# Variants of a minibinder against interferon lambda-1

The target was human interferon lambda-1.

Target sequence: GPVPTSKPTTTGKGCHIGRFKSLSPQELASFKKARDALEESLKLKNWSCSSPVFPGNWDLRLLQVRERPVALEAELALTLKVLEAAAGPALEDVLDQPLHTLHHILSQLQACIQPQPTAGPRPRGRLHHWLHRLQEAPKKESAGCLEASVTFNLFRLLTRDLKYVADGNLCLRTSTHPEST

Starting binder sequence: NQYAGMSPEDARALARMQRLLEAAQAGDLAALQELERLLEEFERDMARRGPAVSQPANFVYISLKYKAYEAASIMEQQ

Co-folded model of the target and the binder:
């Protein structure tokens, strides 16, 4: 496996997901290019799904604030896994920068989740059902279905879902509530 | 091209929604609101028709739906 030795960016303690509340125009342009290329590739495949990968009501505001990072992490992890599998020679160049950015976001998000070992209850209710669906989709849906699902979901993830997690985290940090140490 | 393999009615509806999407991407809020309304109507119609909806029509609809969502999200950030 990879050796976690290089850290040229500000990885580490605390949740620094706020840097990604809004992507730069350059970052958005690279994602738009990638989405367009993926859509063209999908026209040549059977992309239908037996059931939706993302529930129709996928809206992180329906989750408790502390649950939102967990849902976003699963959403992002699936997206990365599927896009990396789709990155053959025809798509490798156009996906390079997007995959790098998504990996960086995932790393920051995991730091937000991992530092709280006593605050990790079992997923329940809505979160449980959403996580279960995302976990099962790669096992039962075709590559085309998975690629279409993550491709069409990409900008919801990058703009709305990421913002809800970043805003919720920032609100908790600025509320002047006593921090538990 | 992208409308090949679907009924003329679906092609016309989806082409109209494509023009509204382009206006919305240029900042036209009214075009976005009309696009969202048409997408909801098209979704209900596809549900009633079930398997009669062609795969190309379904693909274009889904692409438009998520691009409309992208446009709405960008407008909210501005």
């Amino acid at each position: 496996g990879p050796v976690p030795t290089s850290k040229p960016t500000t990885t580490g303690k605390g949740c620094h997901i706020g840097r990604f509340k809004s992507l730069s125009p350059q970052e958005l342009a690279s994602f738009k290019k990638a989405r367009d290329a993926l859509e063209e590739s999908l026209k040549l495949k059977n992309w239908s799904c037996s059931s939706p990968v993302f529930p129709g009501n996928w809206d992180l505001r329906l989750l408790q604030v502390r649950e939102r990072p967990v849902a976003l992490e699963a959403e992002l992890a699936l997206t990365l896994k599927v896009l990396e599998a789709a990155a053959g020679p025809a798509l490798e160049d156009v996906l390079d920068q997007p995959l790098h950015t998504l990996h960086h976001i995932l790393s920051q998000l995991q730091a937000c989740i991992q530092p709280q070992p006593t605050a990790g209850p079992r997923p329940r209710g809505r979160l449980h059902h959403w996580l279960h669906r995302l976990q099962e989709a790669p096992k039962k849906e075709s590559a085309g279905c998975l690629e279409a699902s993550v491709t069409f979901n990409l900008f919801r993830l990058l703009t709305r879902d990421l913002k809800y997690v970043a805003d919720g985290n920032l609100c908790l940090r600025t509320s002047t509530h006593p921090e538990s140490t | 091209n992208q409308y090949a393999g679907m009924s003329p009615e679906d092609a016309r509806a989806l082409a109209r929604m494509q023009r509204l999407l382009e206006a919305a991407q240029a900042g036209d809020l009214a075009a976005l609101q009309e696009l969202e309304r048409l997408l909801e109507e098209f979704e209900r119609d596809m549900a009633r028709r079930g398997p009669a909806v062609s795969q190309p029509a379904n693909f274009v609809y889904i692409s438009l739906k998520y691009k409309a969502y992208e446009a709405a999200s960008i407008m909210e950030q501005q």

All structures and effects on binding were computed rather than measured, and may be mistaken.

Candidate 1. The edits were I62R and S73Y. Binder Ile62 had rested against target Trp47 and Phe152, while Ser73 only grazed target Thr159. Predicted affinity rose, and both edits were carried forward. Arg62 kept only the Phe152 contact, but Tyr73 reached target Ser22, Leu23, Leu28 and Thr159 and hydrogen-bonded to the Leu23 backbone. The ring plausibly filled space that serine left empty, though neither edit was tested alone.

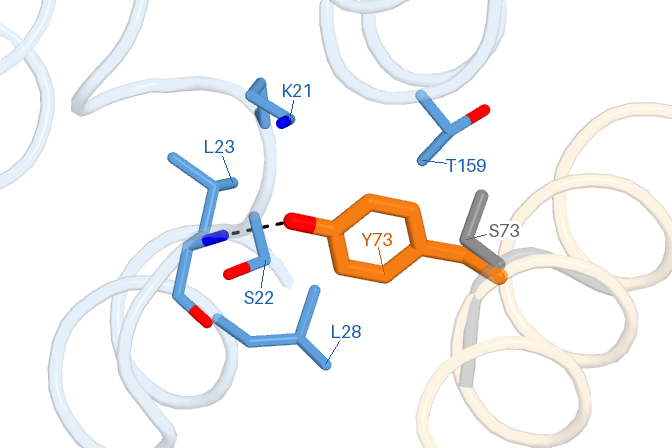
S73Y near target Leu23, Leu28 and Thr159, with the old binder overlaid on the new pose, the old side chain gray, the new one orange and target residues blue. Throughout, dashed lines are the polar contacts of just the one model drawn; the text goes by what most predictions agree on, which may be fewer bonds.

Candidate 2. F59R and S63N replaced a ring lying against target Glu39, Lys43, Trp47 and Phe152, and a serine hydrogen-bonded to Glu39. The pair scored far below the best design so far. The binder could no longer be placed reliably. Putting a charge among aromatic rings may have been costly, but S63N could also have contributed.

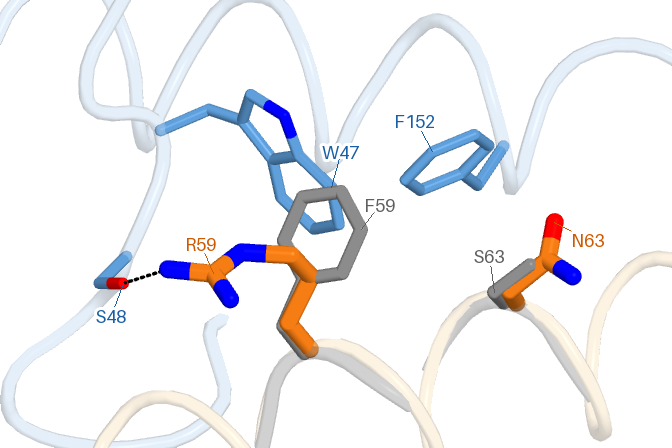
F59R and S63N with target Trp47, Ser48 and Phe152, the old binder overlaid on the new pose.

Candidate 3. Q55M was paired with S63R. Binder Gln55 had brushed target Trp47, and Ser63 had its hydrogen bond to target Glu39. This candidate came out slightly behind in the prediction. Met55 lay against target Trp47 and Ser48, while Arg63 formed a salt bridge with Glu39 but sat near target Lys43. Repulsion between those two positive side chains may have offset the gains.

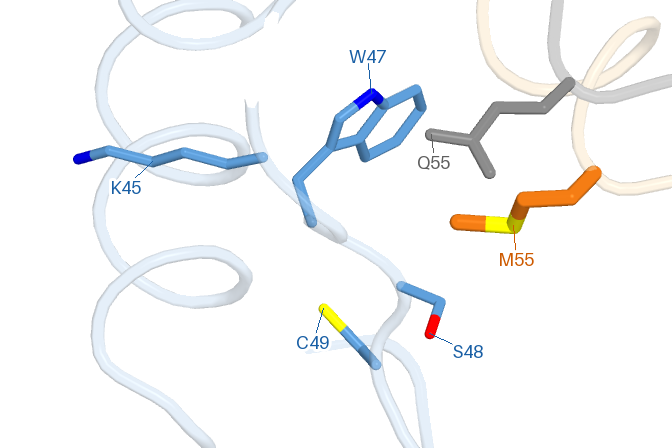
Q55M near target Trp47 and Ser48.

Candidate 4. Y69K removed a tyrosine that lay across target Phe155, Arg156 and Arg160. The edit was predicted to be deleterious. No dependable binding arrangement emerged, perhaps because lysine brought a positive charge toward two arginines.

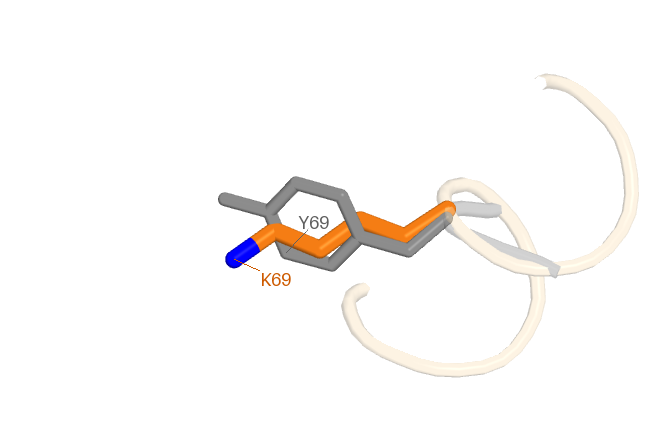
Y69K, with the old binder overlaid on the new pose.

Candidate 5. Q55W and R62Y put aromatic rings where binder Gln55 had grazed target Trp47 and binder Arg62 had contacted target Phe152. Predicted affinity fell. Trp55 pressed against Trp47 and hydrogen-bonded to its backbone, and Tyr62 still touched Phe152. However, binder Phe59 lost Trp47, and binder Ser63 and Tyr66 lost their hydrogen bonds to target Glu39, suggesting that the new rings fitted at their neighbours' expense.

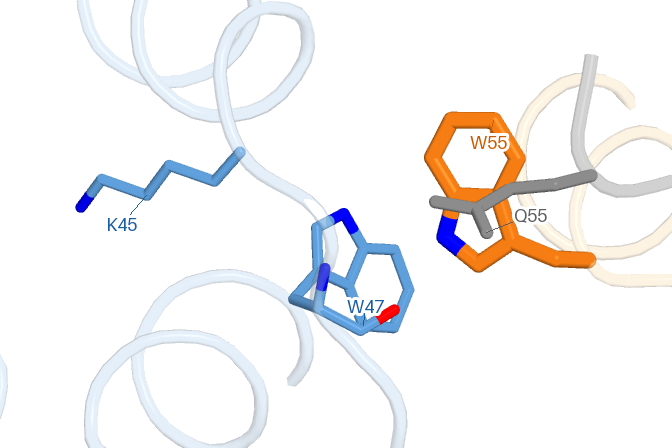
Q55W near target Lys45 and Trp47.

Candidate 6. Y73L replaced the tyrosine that spanned target Ser22, Leu23, Leu28 and Thr159. It scored below the best design so far. Leucine kept Leu28 and Thr159 but lost the other two contacts, including the hydrogen bond to the Leu23 backbone. It was probably too short to reach that loop.

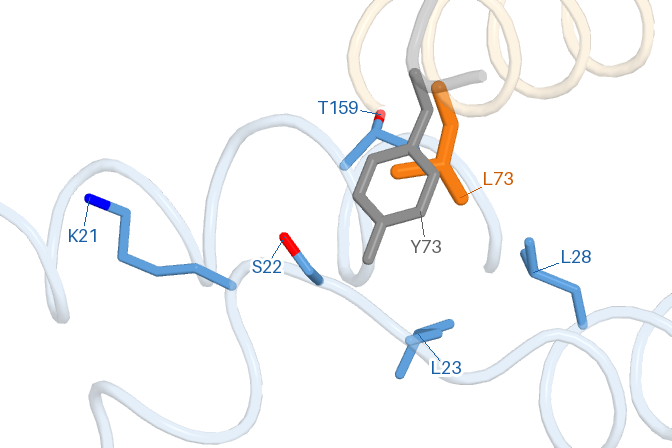
Y73L near target Ser22, Leu23, Leu28 and Thr159.

Candidate 7. Y66R and Y69E came together. Binder Tyr66 had touched target Arg35, Glu39, Phe152 and Phe155, and Tyr69 had covered target Phe155, Arg156 and Arg160. The pair was predicted to be neutral and was not kept. Arg66 formed a salt bridge with Glu39 but lay near the like-charged Arg35, while Glu69 made little contact. New hydrogen bonds from binder Gln55 and Lys65 to the target backbone may have helped balance the lost packing.

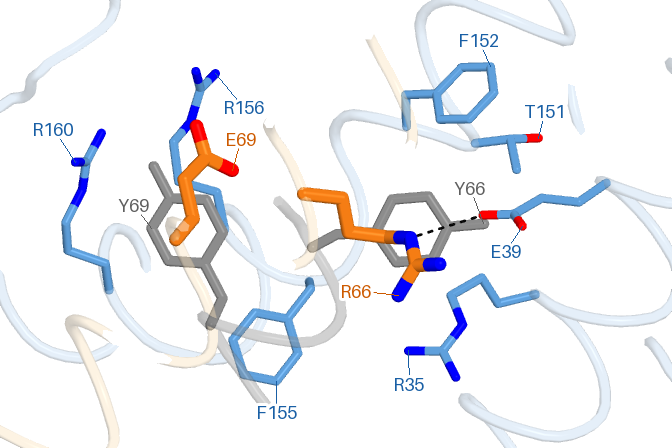
Y66R and Y69E near target Arg35, Glu39, Phe155, Arg156 and Arg160.

Candidate 8. Q77L changed a glutamine near the binder's end that rested on target Ser22. Predicted affinity stayed about the same, and the edit was set aside. Leu77 only skimmed Ser22, and binder Tyr73 lost its hydrogen bond to the target Leu23 backbone, while binder Phe59 gained target Leu42. Small losses and gains may have cancelled.

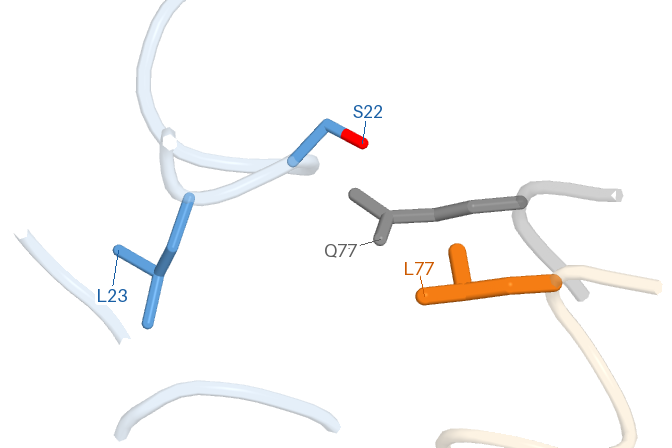
Q77L near target Ser22 and Leu23.

Candidate 9. F59W and Y69E altered two binder rings: Phe59, set among target Glu39, Lys43, Trp47 and Phe152, and Tyr69, against target Phe155, Arg156 and Arg160. The candidate came out behind in the prediction. Trp59 kept Trp47 and Phe152 but traded the others for target Leu42. Glu69 formed a salt bridge with Arg160 and lost Phe155. Since Y69E had also appeared in a neutral pair, tryptophan's bulk was a plausible cause, though not an isolated one.

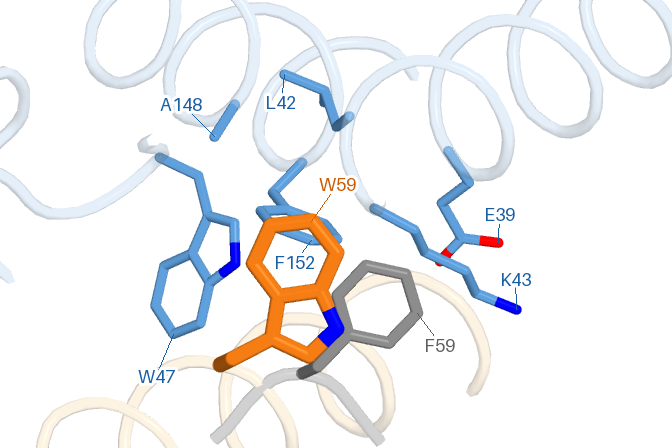
F59W near target Leu42, Lys43, Trp47 and Phe152.

Candidate 10. N58I replaced an asparagine lying against target Trp47. Predicted affinity rose sharply, making this the best design so far. Ile58 touched the same tryptophan, and binder Phe59 gained target Leu42. A branched hydrocarbon probably suited the indole ring better than a polar amide, which must give up bonds to water when buried.

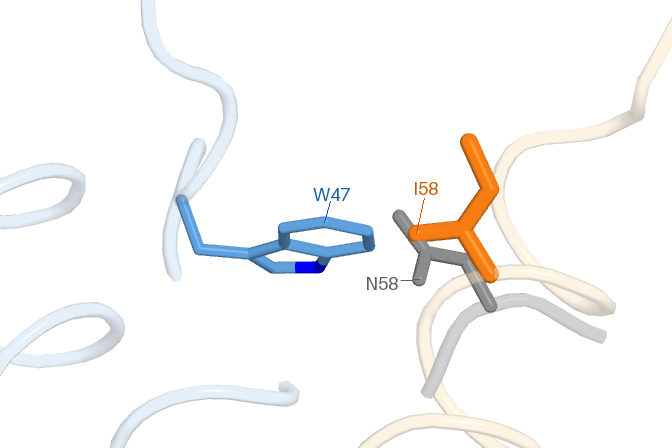
N58I beside target Trp47.

Candidate 11. R62V shortened the side chain resting on target Phe152. The edit was predicted to be very harmful. With the binder's placement now uncertain, contacts could not explain why. Valine may have lacked the reach, and it also favors helices less than arginine does.

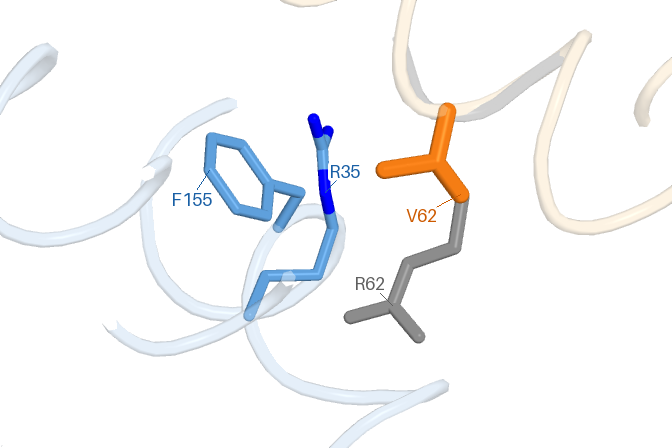
R62V with target Arg35 and Phe155, the old binder overlaid on the new pose.

Candidate 12. R62W was combined with Y73M. Binder Arg62 had touched target Phe152, while Tyr73 met target Leu28, Thr159 and the Leu23 backbone. The pair scored far below the best design so far. Trp62 retained Phe152, and Met73 kept Leu28 and Thr159 and added target Phe155, but lacked the backbone hydrogen bond. Binder Tyr69 also lost its hydrogen bond to target Arg160. A bulky ring at 62 may have unsettled the interface, although the two effects could not be separated.

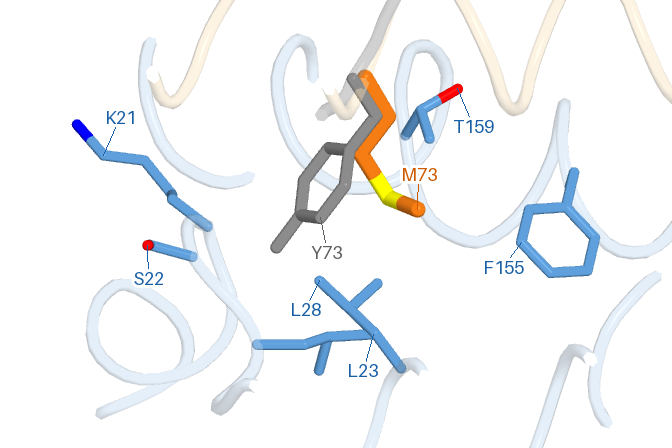
Y73M near target Leu23, Leu28, Phe155 and Thr159.

Candidate 13. E70Q removed the charge from a glutamate that touched target Lys32 and Phe155 and formed a salt bridge with target Arg35. Predicted affinity fell steeply. Gln70 kept the packing but made only a hydrogen bond to Arg35, which now also had the positive binder Lys67 nearby. Because the shape hardly changed, the negative charge was probably what mattered.

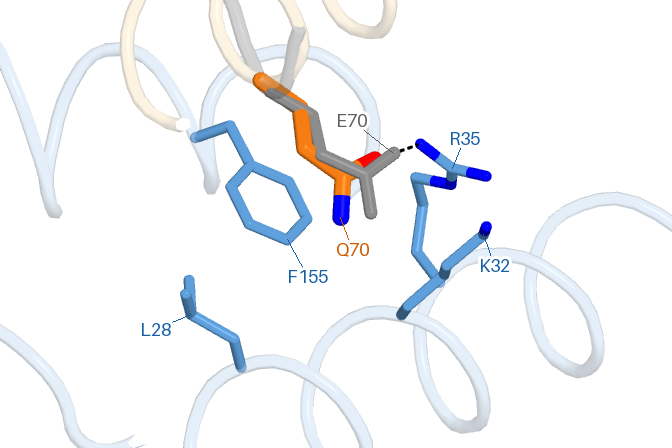
E70Q near target Lys32, Arg35 and Phe155.

Candidate 14. Y73E replaced the ring that contacted target Leu28 and Thr159 and hydrogen-bonded to the target Leu23 backbone. It came out far behind in the prediction, with no trustworthy model of the complex. A charged carboxylate was probably a poor partner for this largely nonpolar patch.

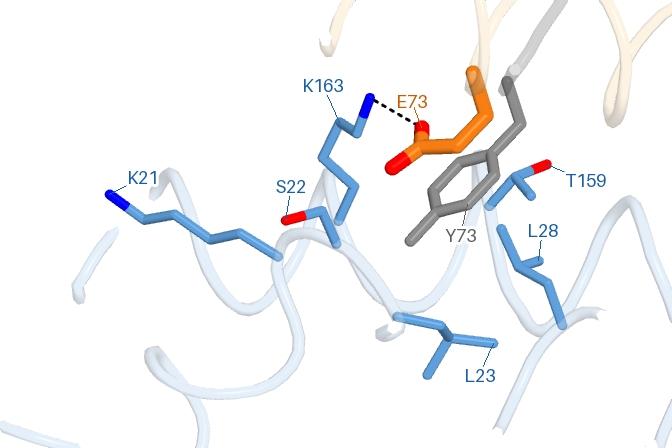
Y73E with target Leu23, Leu28, Thr159 and Lys163, the old binder overlaid on the new pose.

Candidate 15. The edits were Q55R and Y66S. Binder Gln55 had lain against target Trp47, and Tyr66 against target Arg35 and Phe152. Together they were predicted to be strongly beneficial, and both were kept. Arg55 touched Trp47 and target Ser48, hydrogen-bonding to the latter, while Ser66 hydrogen-bonded to Arg35. The gain could have come from fuller contact with the loop, less crowding at position 66, or both.

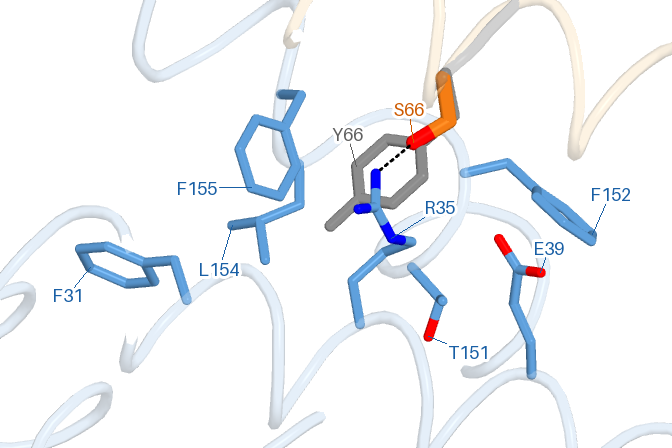
Y66S near target Arg35, Glu39, Phe152 and Phe155.

Candidate 16. Y69Q and Y73M replaced two tyrosines, the first against target Phe155, Arg156 and Arg160, the second against target Leu28, Thr159 and the Leu23 backbone. The pair was predicted to be harmless but brought no clear gain and was not kept. Gln69 lost Arg160 but hydrogen-bonded to the Arg156 backbone, and Met73 touched Leu23, Leu28 and Thr159. These contacts apparently substituted for the rings, hinting that R62W had been the larger burden in candidate 12, though the surrounding sequence differed.

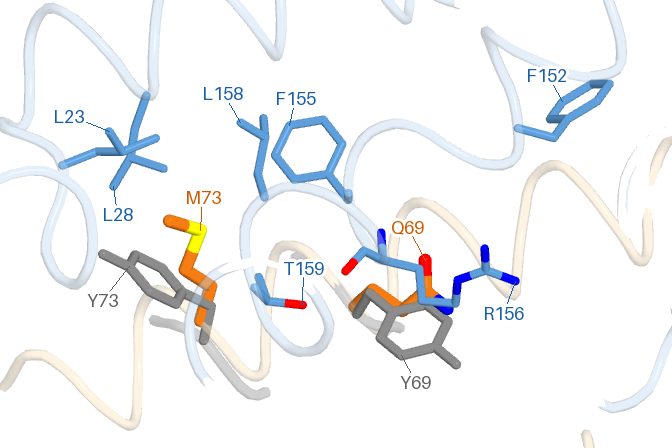
Y69Q and Y73M near target Leu23, Leu28, Phe155, Arg156 and Thr159.

The best design overall was candidate 15, which carried Q55R, N58I, I62R, Y66S and S73Y and came out far ahead of the start in the prediction.

Final binder sequence: NQYAGMSPEDARALARMQRLLEAAQAGDLAALQELERLLEEFERDMARRGPAVSRPAIFVYRSLKSKAYEAAYIMEQQ

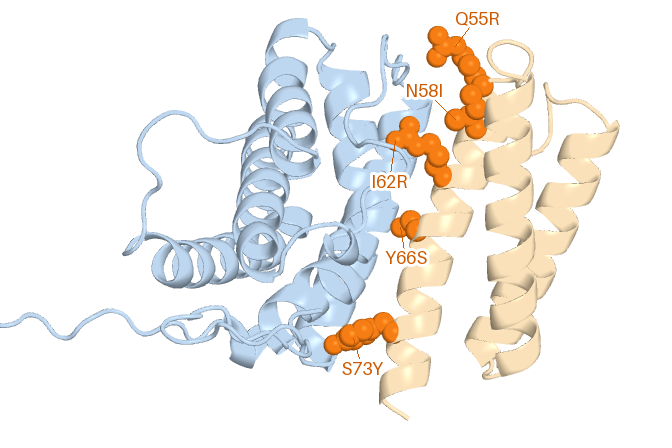
The final complex, with the target pale blue, the binder pale orange and side chains that differ from the start as orange spheres.

The binder's third helix carried the modelled interface. Around target Trp47 and Phe152, the predictions favored hydrophobic Ile58 and Phe59 alongside the long Arg62. Along the target's charged helix, they favored a negative Glu70 facing target Arg35, with a small Ser63 retained at target Glu39. Binder Arg55 and Ser66 were favored as a pair. Position 73 appeared to need a long, uncharged side chain reaching target Leu23, Leu28 and Thr159. Tyrosine served both there and at 69, although Met73 with Gln69 did about as well.

The predictions argued against lysine at binder position 69 beside the target's arginines, valine at 62, loss of charge at 70, and leucine or glutamate at 73. With less certainty, because these came in paired edits, they also disfavored arginine or tryptophan at 59, aromatic rings at 62 and larger side chains at 63.